User: The target is the carrier domain of 3-methylorcinaldehyde synthase tropA from Talaromyces stipitatus: NPKLDVLPKLITILADLVGLEPEEITINSELADIGVDSLMAMEVVTEIERVFSCSVPLDDVADVTTMSQLVRVVESIV

The starting design is an 88-residue minibinder: MNSEEIYKTFLGIASIVERLLKIPEPSKETLEIIRQNLFALVPLYRELAKQNPGDKLKDAKEFMYNTADSFYYRLIKALREEKARAAQ

Folding the sequences together gives this model.
Amino acid sequence: NPKLDVLPKLITILADLVGLEPEEITINSELADIGVDSLMAMEVVTEIERVFSCSVPLDDVADVTTMSQLVRVVESIV
Amino acid sequence: MNSEEIYKTFLGIASIVERLLKIPEPSKETLEIIRQNLFALVPLYRELAKQNPGDKLKDAKEFMYNTADSFYYRLIKALREEKARAAQ
């Protein structure tokens, strides 16, 4: 079930891009608080599309601010 | 590619994005074209960051931040307008 892998893979992606340890990111993390600004957000979406072999609709991610919201968006695509 | 070649390619695509961002009240189709060109800059920017070519990296980083903010604002505005129309 590819949905079971979403949270761990997203934590790995984000930790690598923002320079944190995976343990510093939780399902309740605010993306801005962990370092995801506008440029980083584009890098995150690009990496999500690569890792999950998907296309992320702009409408789905435009108002995402938390890890749980991001997880739900990615789960809806995979 | 060396940093000079990467930067020239970056500037070419960046000029397209700049012109597209001047379009008032862009359609969803126009926003998708902007996204495609802006996202094409991401790997170029990442390669410039790896090579760290001084002023070229500084200039590219500033462009990416300013453009990402502008694109995000337009995207959110278009999404909110679409939701408002659907509620009528």

Where do they meet?

Expert: Binder helices 2 and 3 cover a largely helical site. The target offers a hydrophobic patch of Leu39, Met42, Val45, Leu58 and Ala62, bordered by Ser38 and acidic residues including Asp37, Glu43, Glu49 and Asp59. Every binding outcome here is computed from predicted structures, and nothing is measured. Each mutant of the binder is compared with the parent sequence, meaning the best design so far.

User: What happens with methionine in place of Leu38 and histidine in place of Tyr72?

Expert: The pair is predicted to be neutral, so the parent sequence stays. Methionine lies against target Met42, as leucine does. The smaller histidine loses tyrosine's hydrogen bond to the backbone of target Ala62, at no evident net cost.

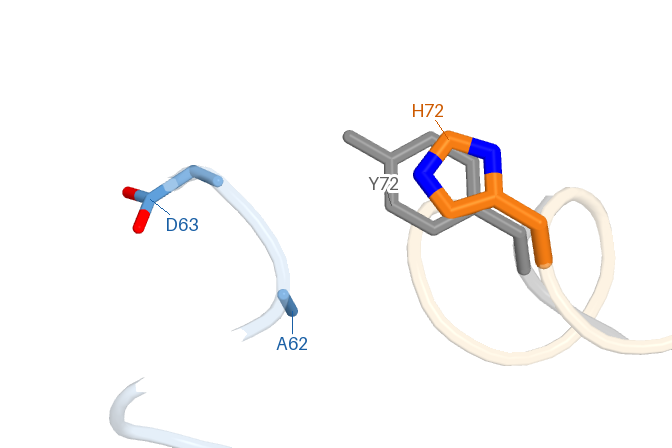
Histidine in place of Tyr72 is shown near target Ala62 and Asp63, with the old side chain gray, the new one orange and target residues blue. Only one of the repeated predictions is pictured each time, with dashes for its possible hydrogen bonds; the text goes by what most predictions agree on, which may be fewer bonds.

User: And valine in place of Ile76?

Expert: Predicted binding is about the same, and the mutation is dropped. Valine, a carbon smaller, only grazes target Ala62, suggesting that isoleucine's closer contact adds little here.

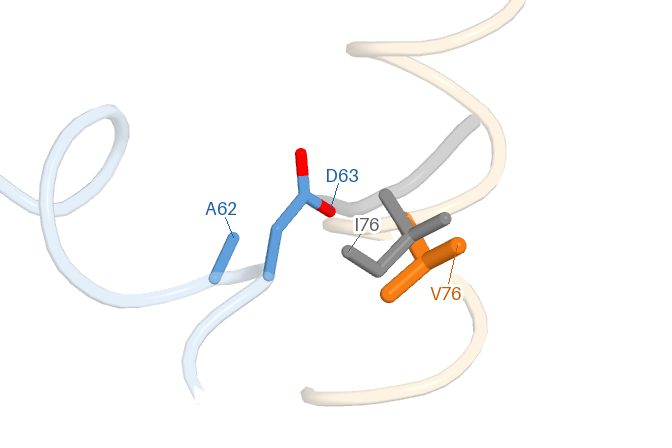
Valine in place of Ile76 appears with target Ala62 and Asp63.

User: What about tyrosine in place of Leu75?

Expert: This mutant matches the parent sequence in silico and is not kept. Tyrosine preserves the contacts with target Leu58 and Ala62 and adds hydrogen bonds to target Asp59, including its backbone. Those bonds may merely repay the cost of displacing water.

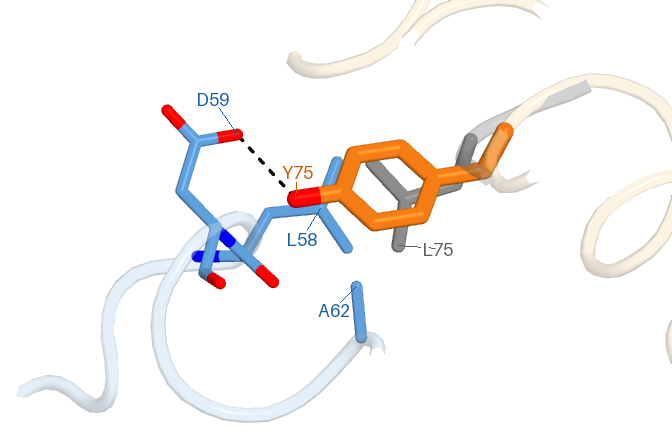
Tyrosine in place of Leu75 is drawn with target Leu58, Asp59 and Ala62.

User: How do threonine in place of Lys8 and glutamate in place of Asp69 fare?

Expert: They bring no clear predicted change, and neither is retained. Position 8, on binder helix 1, has no lasting target contact either way. Asp69 hydrogen-bonds to target Ser38, whereas the longer glutamate only brushes it in this mutant.

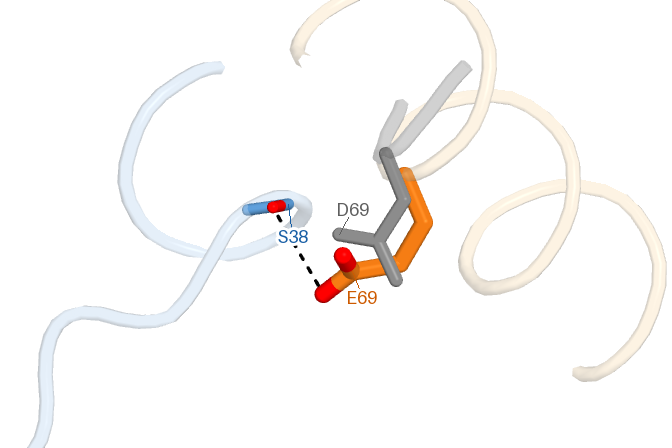
Glutamate in place of Asp69 is shown beside target Ser38.

User: What does glutamate in place of Tyr65 do?

Expert: It is predicted to improve binding and enters the parent sequence. Tyrosine, on helix 3, hydrogen-bonds to target Asp37 and rests against both it and target Leu39, while glutamate just skims that leucine. These reduced contacts do not explain the gain.

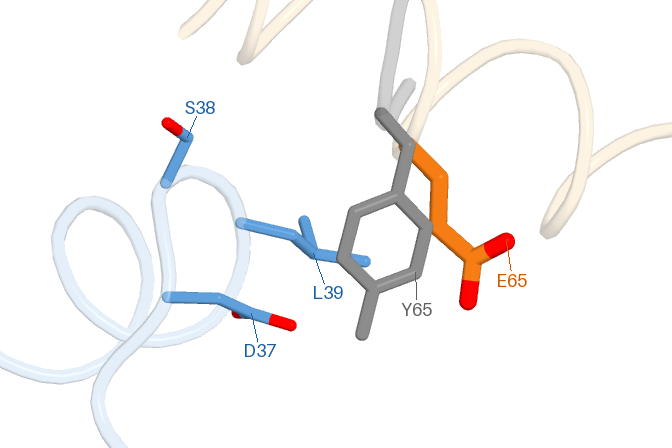
Glutamate in place of Tyr65 appears with target Asp37, Ser38 and Leu39.

User: And isoleucine in place of both Met64 and Leu75?

Expert: That is a large predicted loss, so both are discarded. In the parent sequence, Met64 meets target Leu39, and Leu75 meets target Leu58 and Ala62. The mutant cannot be placed reliably on the target. Isoleucine branches next to the backbone and may fit helix 3 poorly, but neither mutation is tested alone.

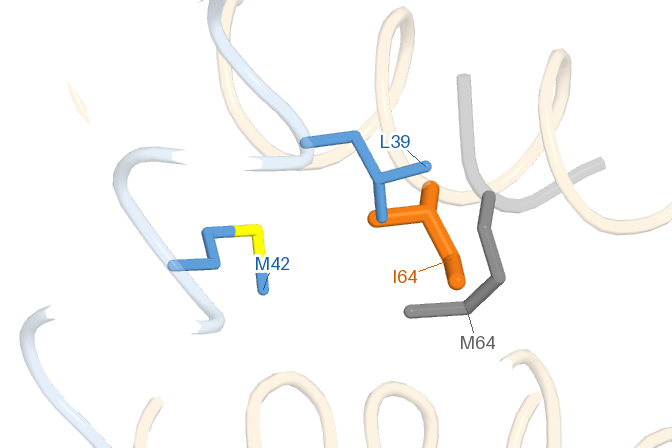
Isoleucine in place of Met64 is drawn with target Leu39 and Met42.

User: What about lysine in place of Arg35 and glutamate in place of Leu79?

Expert: This mutant outperforms the parent sequence in silico and replaces it. Lys35, on helix 2, keeps arginine's contact with target Leu58, adding a salt bridge to target Glu49 and hydrogen bonds to the target's Ser55 and Val56 backbone. Where Leu79 hardly reaches target Ala62, Glu79 lies against target Leu58 and hydrogen-bonds to the backbone there and at target Asp59.

The binder also shifts, bringing its Phe39 onto target Leu58 and its Tyr72 onto target Met42, while its Lys28 loses a salt bridge to target Asp59. The new polar anchors plausibly help, though the credit belongs to the pair.

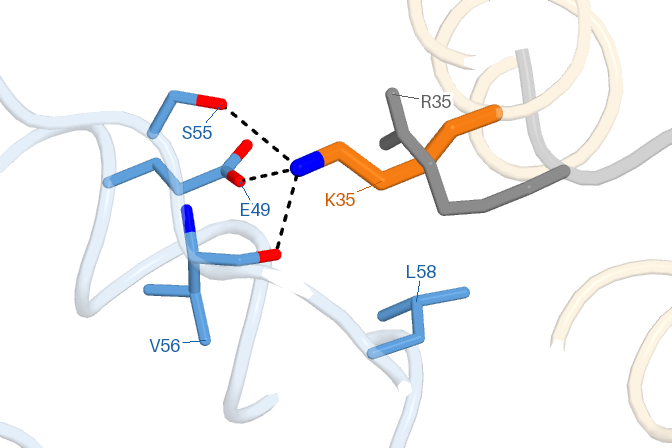
Lysine in place of Arg35 is shown with target Glu49, Ser55, Val56 and Leu58.

User: What comes of isoleucine in place of Ala68, lysine in place of Tyr73 and isoleucine in place of Leu75?

Expert: Together they are predicted to weaken binding greatly and are rejected. Ile68 reaches target Leu39 and Met42 more fully than alanine, Lys73 gives up a faint contact with target Ser38, and Ile75 still meets target Leu58. Elsewhere, binder Glu32 and Lys35 lose their hydrogen bonds to target Ser55, so the added packing may come at the expense of polar anchoring.

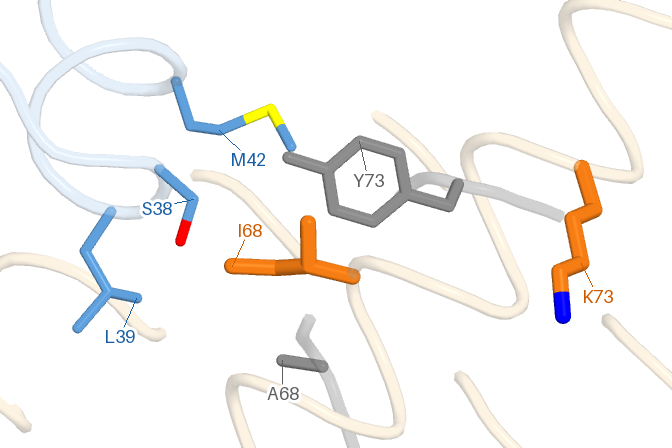
Isoleucine in place of Ala68 and lysine in place of Tyr73 appear with target Ser38, Leu39 and Met42.

User: And tyrosine in place of Asp69?

Expert: It is predicted to be strongly deleterious, and aspartate stays. Asp69 hydrogen-bonds to target Ser38, but with tyrosine no dependable binding arrangement emerges. A bulky ring probably does not suit this polar spot.

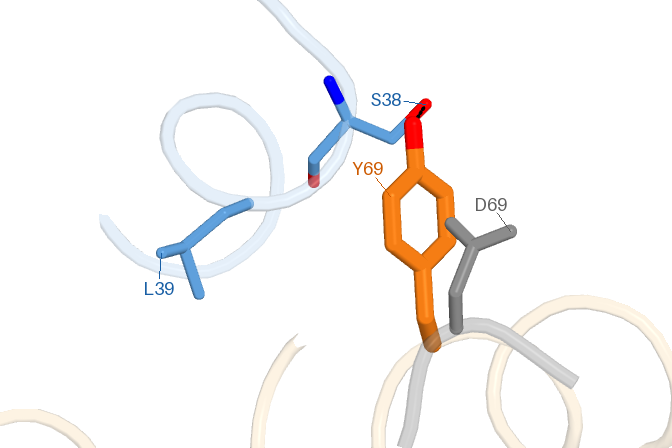
Tyrosine in place of Asp69 is drawn with target Ser38 and Leu39.

User: How about tyrosine in place of Phe39, asparagine in place of Arg46 and valine in place of Ile76?

Expert: The mutant underperforms badly in silico and is set aside. Its position on the target is uncertain, leaving only the old contacts as clues. Phe39 covers target Met42, Val45 and Leu58, Arg46 pairs with target Glu43, and Ile76 touches target Leu58 and Ala62. A buried hydroxyl, a missing salt bridge or thinner packing could each contribute.

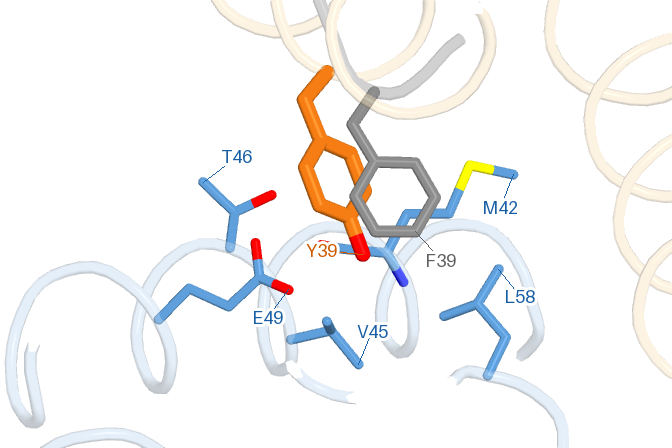
Tyrosine in place of Phe39 is overlaid on the parent's pose, with target Met42, Val45, Thr46, Glu49 and Leu58.

User: What happens with tyrosine in place of Glu65, glutamate in place of Asp69 and tyrosine in place of Glu82?

Expert: The result is a large predicted gain, and all three join the parent sequence. Unlike the disengaged Glu65, the restored Tyr65 hydrogen-bonds to target Asp37 and leans on target Leu39. Glu69 keeps the hydrogen bond to target Ser38 and adds close contact with it. Neither residue at position 82 engages the target steadily. Binder Ala68, Tyr72 and Lys83 also gain contacts with target Leu39, Ala41 and Asp59, respectively.

In the starting design, removing Tyr65 is favorable and the mutant carrying Glu69 is neutral. Their value may therefore depend on each other or on the shifted pose, and a role for Tyr82 cannot be excluded.

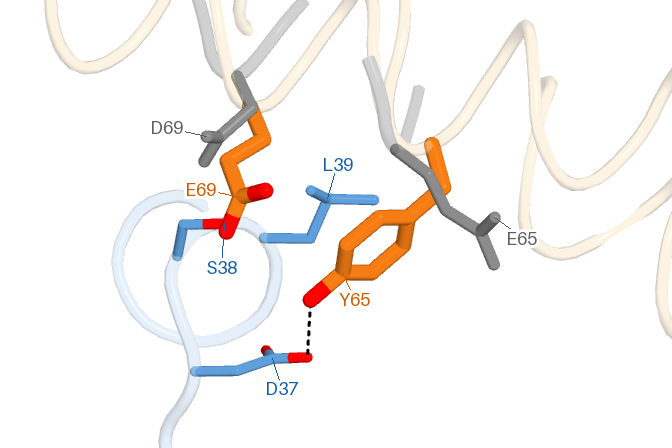
Glutamate in place of Asp69 and tyrosine in place of Glu65 appear with target Asp37, Ser38 and Leu39.

User: And aspartate in place of Glu32, with glutamine in place of Arg80?

Expert: These are predicted to be neutral and are not adopted. Asp32 loses a glancing contact with target Ser55. Gln80 trades arginine's salt bridges to target Asp59 and Asp63 for a hydrogen bond to the former, which may partly compensate.

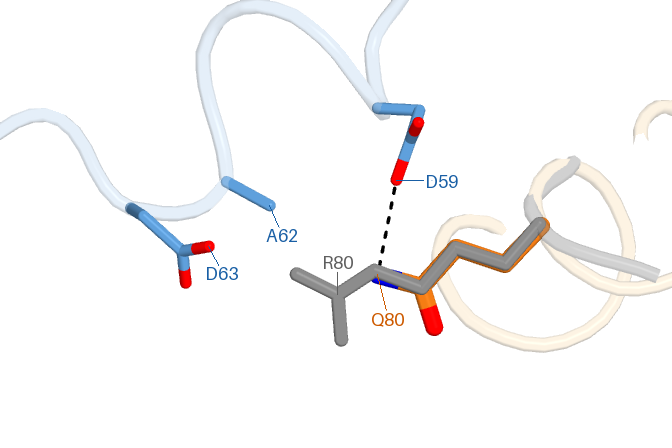
Glutamine in place of Arg80 is shown with target Asp59, Ala62 and Asp63.

User: What about glutamate in place of Lys56, isoleucine in place of Ala68 and lysine in place of Tyr73?

Expert: Computed binding holds about level, and the parent sequence stands. Binder position 56 sits in a loop with no steady target contact. Ile68 adds contact with target Met42, Lys73 leaves target Ser38, and binder Tyr65 loses its bond to target Asp37. Tolerance of Ile68 and Lys73 here casts suspicion on Ile75 in their earlier combination, although the parent sequences differ.

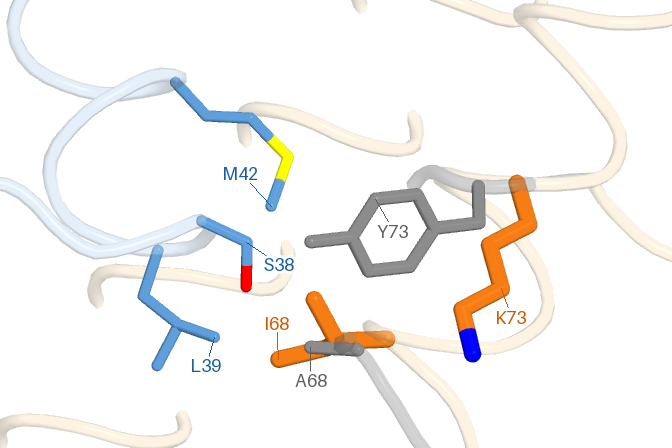
Isoleucine in place of Ala68 and lysine in place of Tyr73 are drawn with target Ser38, Leu39 and Met42.

User: How do lysine in place of Arg46, glutamate in place of Tyr72 and glutamine in place of Glu79 fare?

Expert: They are predicted to impair binding severely, so none is kept. In the parent sequence, Arg46 pairs with target Glu43, Tyr72 spans target Ser38, Ala41, Met42 and Leu58, and Glu79 bonds to the target backbone. The mutant yields no trustworthy complex. Swapping a broad ring for a negative charge over a mostly hydrophobic patch is a plausible cause, but the mutations cannot be separated.

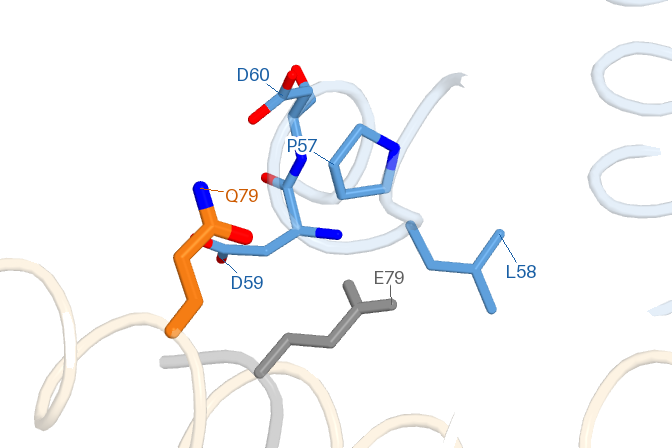
Glutamine in place of Glu79 is overlaid on the parent's pose, with target Pro57, Leu58, Asp59 and Asp60.

User: And histidine in place of Glu32?

Expert: It makes little difference in silico, and glutamate remains. Only a marginal contact between helix 2 and target Ser55 disappears, suggesting that this position is peripheral.

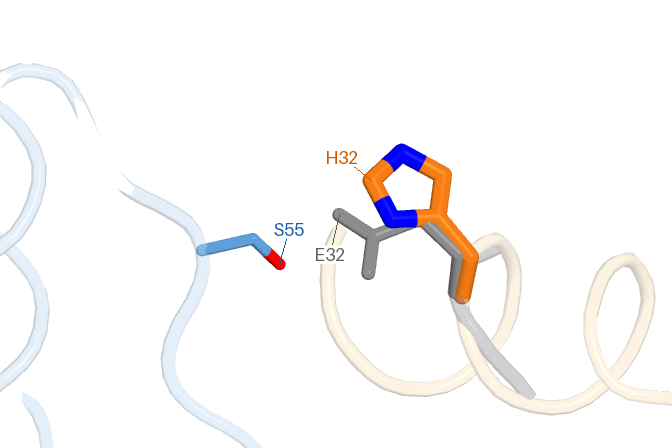
Histidine in place of Glu32 is shown with target Ser55.

User: What comes of glutamine in place of Tyr73 and phenylalanine in place of Ile76?

Expert: A large predicted loss rules the pair out. Gln73, like tyrosine, scarcely meets target Ser38. Phe76 contacts target Asp59 and Ala62, whereas isoleucine contacts target Leu58 and Ala62. Binder Ala68, Glu69 and Tyr72 lose packing against target Leu39, Ser38 and Ala41, respectively. The larger ring may lever helix 3 away, though Gln73 could also contribute.

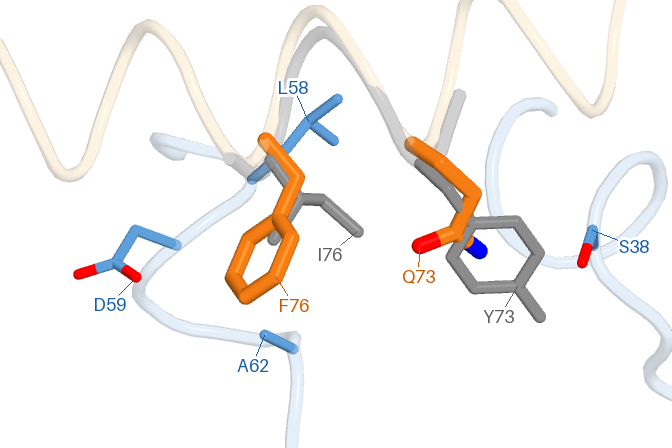
Phenylalanine in place of Ile76 and glutamine in place of Tyr73 appear with target Ser38, Leu58, Asp59 and Ala62.

User: How about isoleucine in place of Leu38 and phenylalanine in place of Arg80?

Expert: This mutant is predicted to be neutral and is not carried forward. Ile38 loosens the contact with target Met42, and Phe80 forfeits the salt bridges to target Asp59 and Asp63. New contacts, including a hydrogen bond from binder Tyr73 to target Ser38, may offset that.

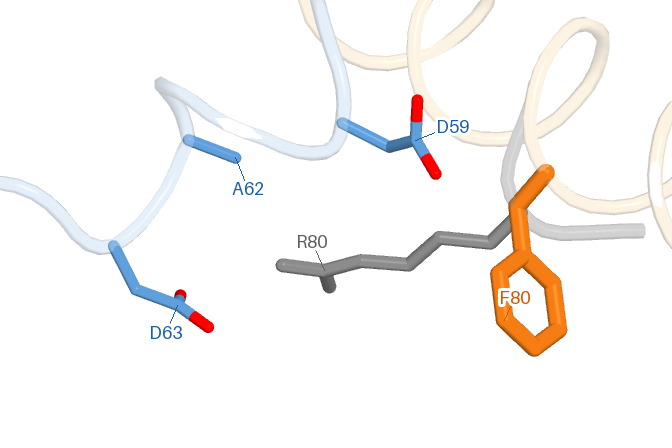
Phenylalanine in place of Arg80 is drawn with target Asp59, Ala62 and Asp63.

User: Which design comes out best overall?

Expert: It has lysine in place of Arg35, glutamate in place of both Asp69 and Leu79, and tyrosine in place of Glu82, with Tyr65 restored. Its interface is confidently modelled, and it far outperforms the starting design in silico: MNSEEIYKTFLGIASIVERLLKIPEPSKETLEIIKQNLFALVPLYRELAKQNPGDKLKDAKEFMYNTAESFYYRLIKAEREYKARAAQ

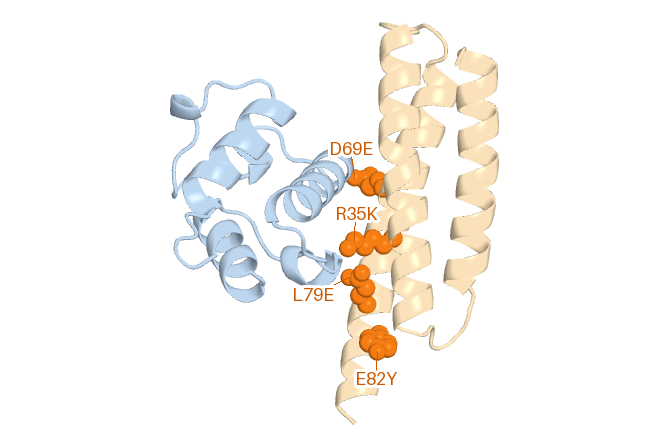
The whole complex shows the target in pale blue and the binder in pale orange, with side chains that differ from the start as orange spheres.

User: What does this target want from a binder?

Expert: The predictions favor a hydrophobic center, with aromatic Phe39 and Tyr72 over target Met42 and Leu58, and aliphatic Leu75 and Ile76 alongside. Binder Val42, Tyr45, Tyr65 and Ala68 surround target Leu39.

Around that center, they favor positive side chains at binder positions 35 and 46, facing target Glu49 and Glu43, and acidic hydrogen-bond acceptors at 69 and 79, facing target Ser38 and the backbone of target Leu58 and Asp59. Binder Arg80 and Lys83 complement the acidic rim, although Arg80 appears replaceable.

They disfavor tyrosine at binder position 69. Less certainly, because these mutations come in combinations, they warn against isoleucine at 64 or 75, phenylalanine at 76, and disturbing Phe39, Arg46, Glu79 or the ring at 72. Extra contacts alone do not ensure a predicted gain, so each mutation is best judged by its effect on the whole interface.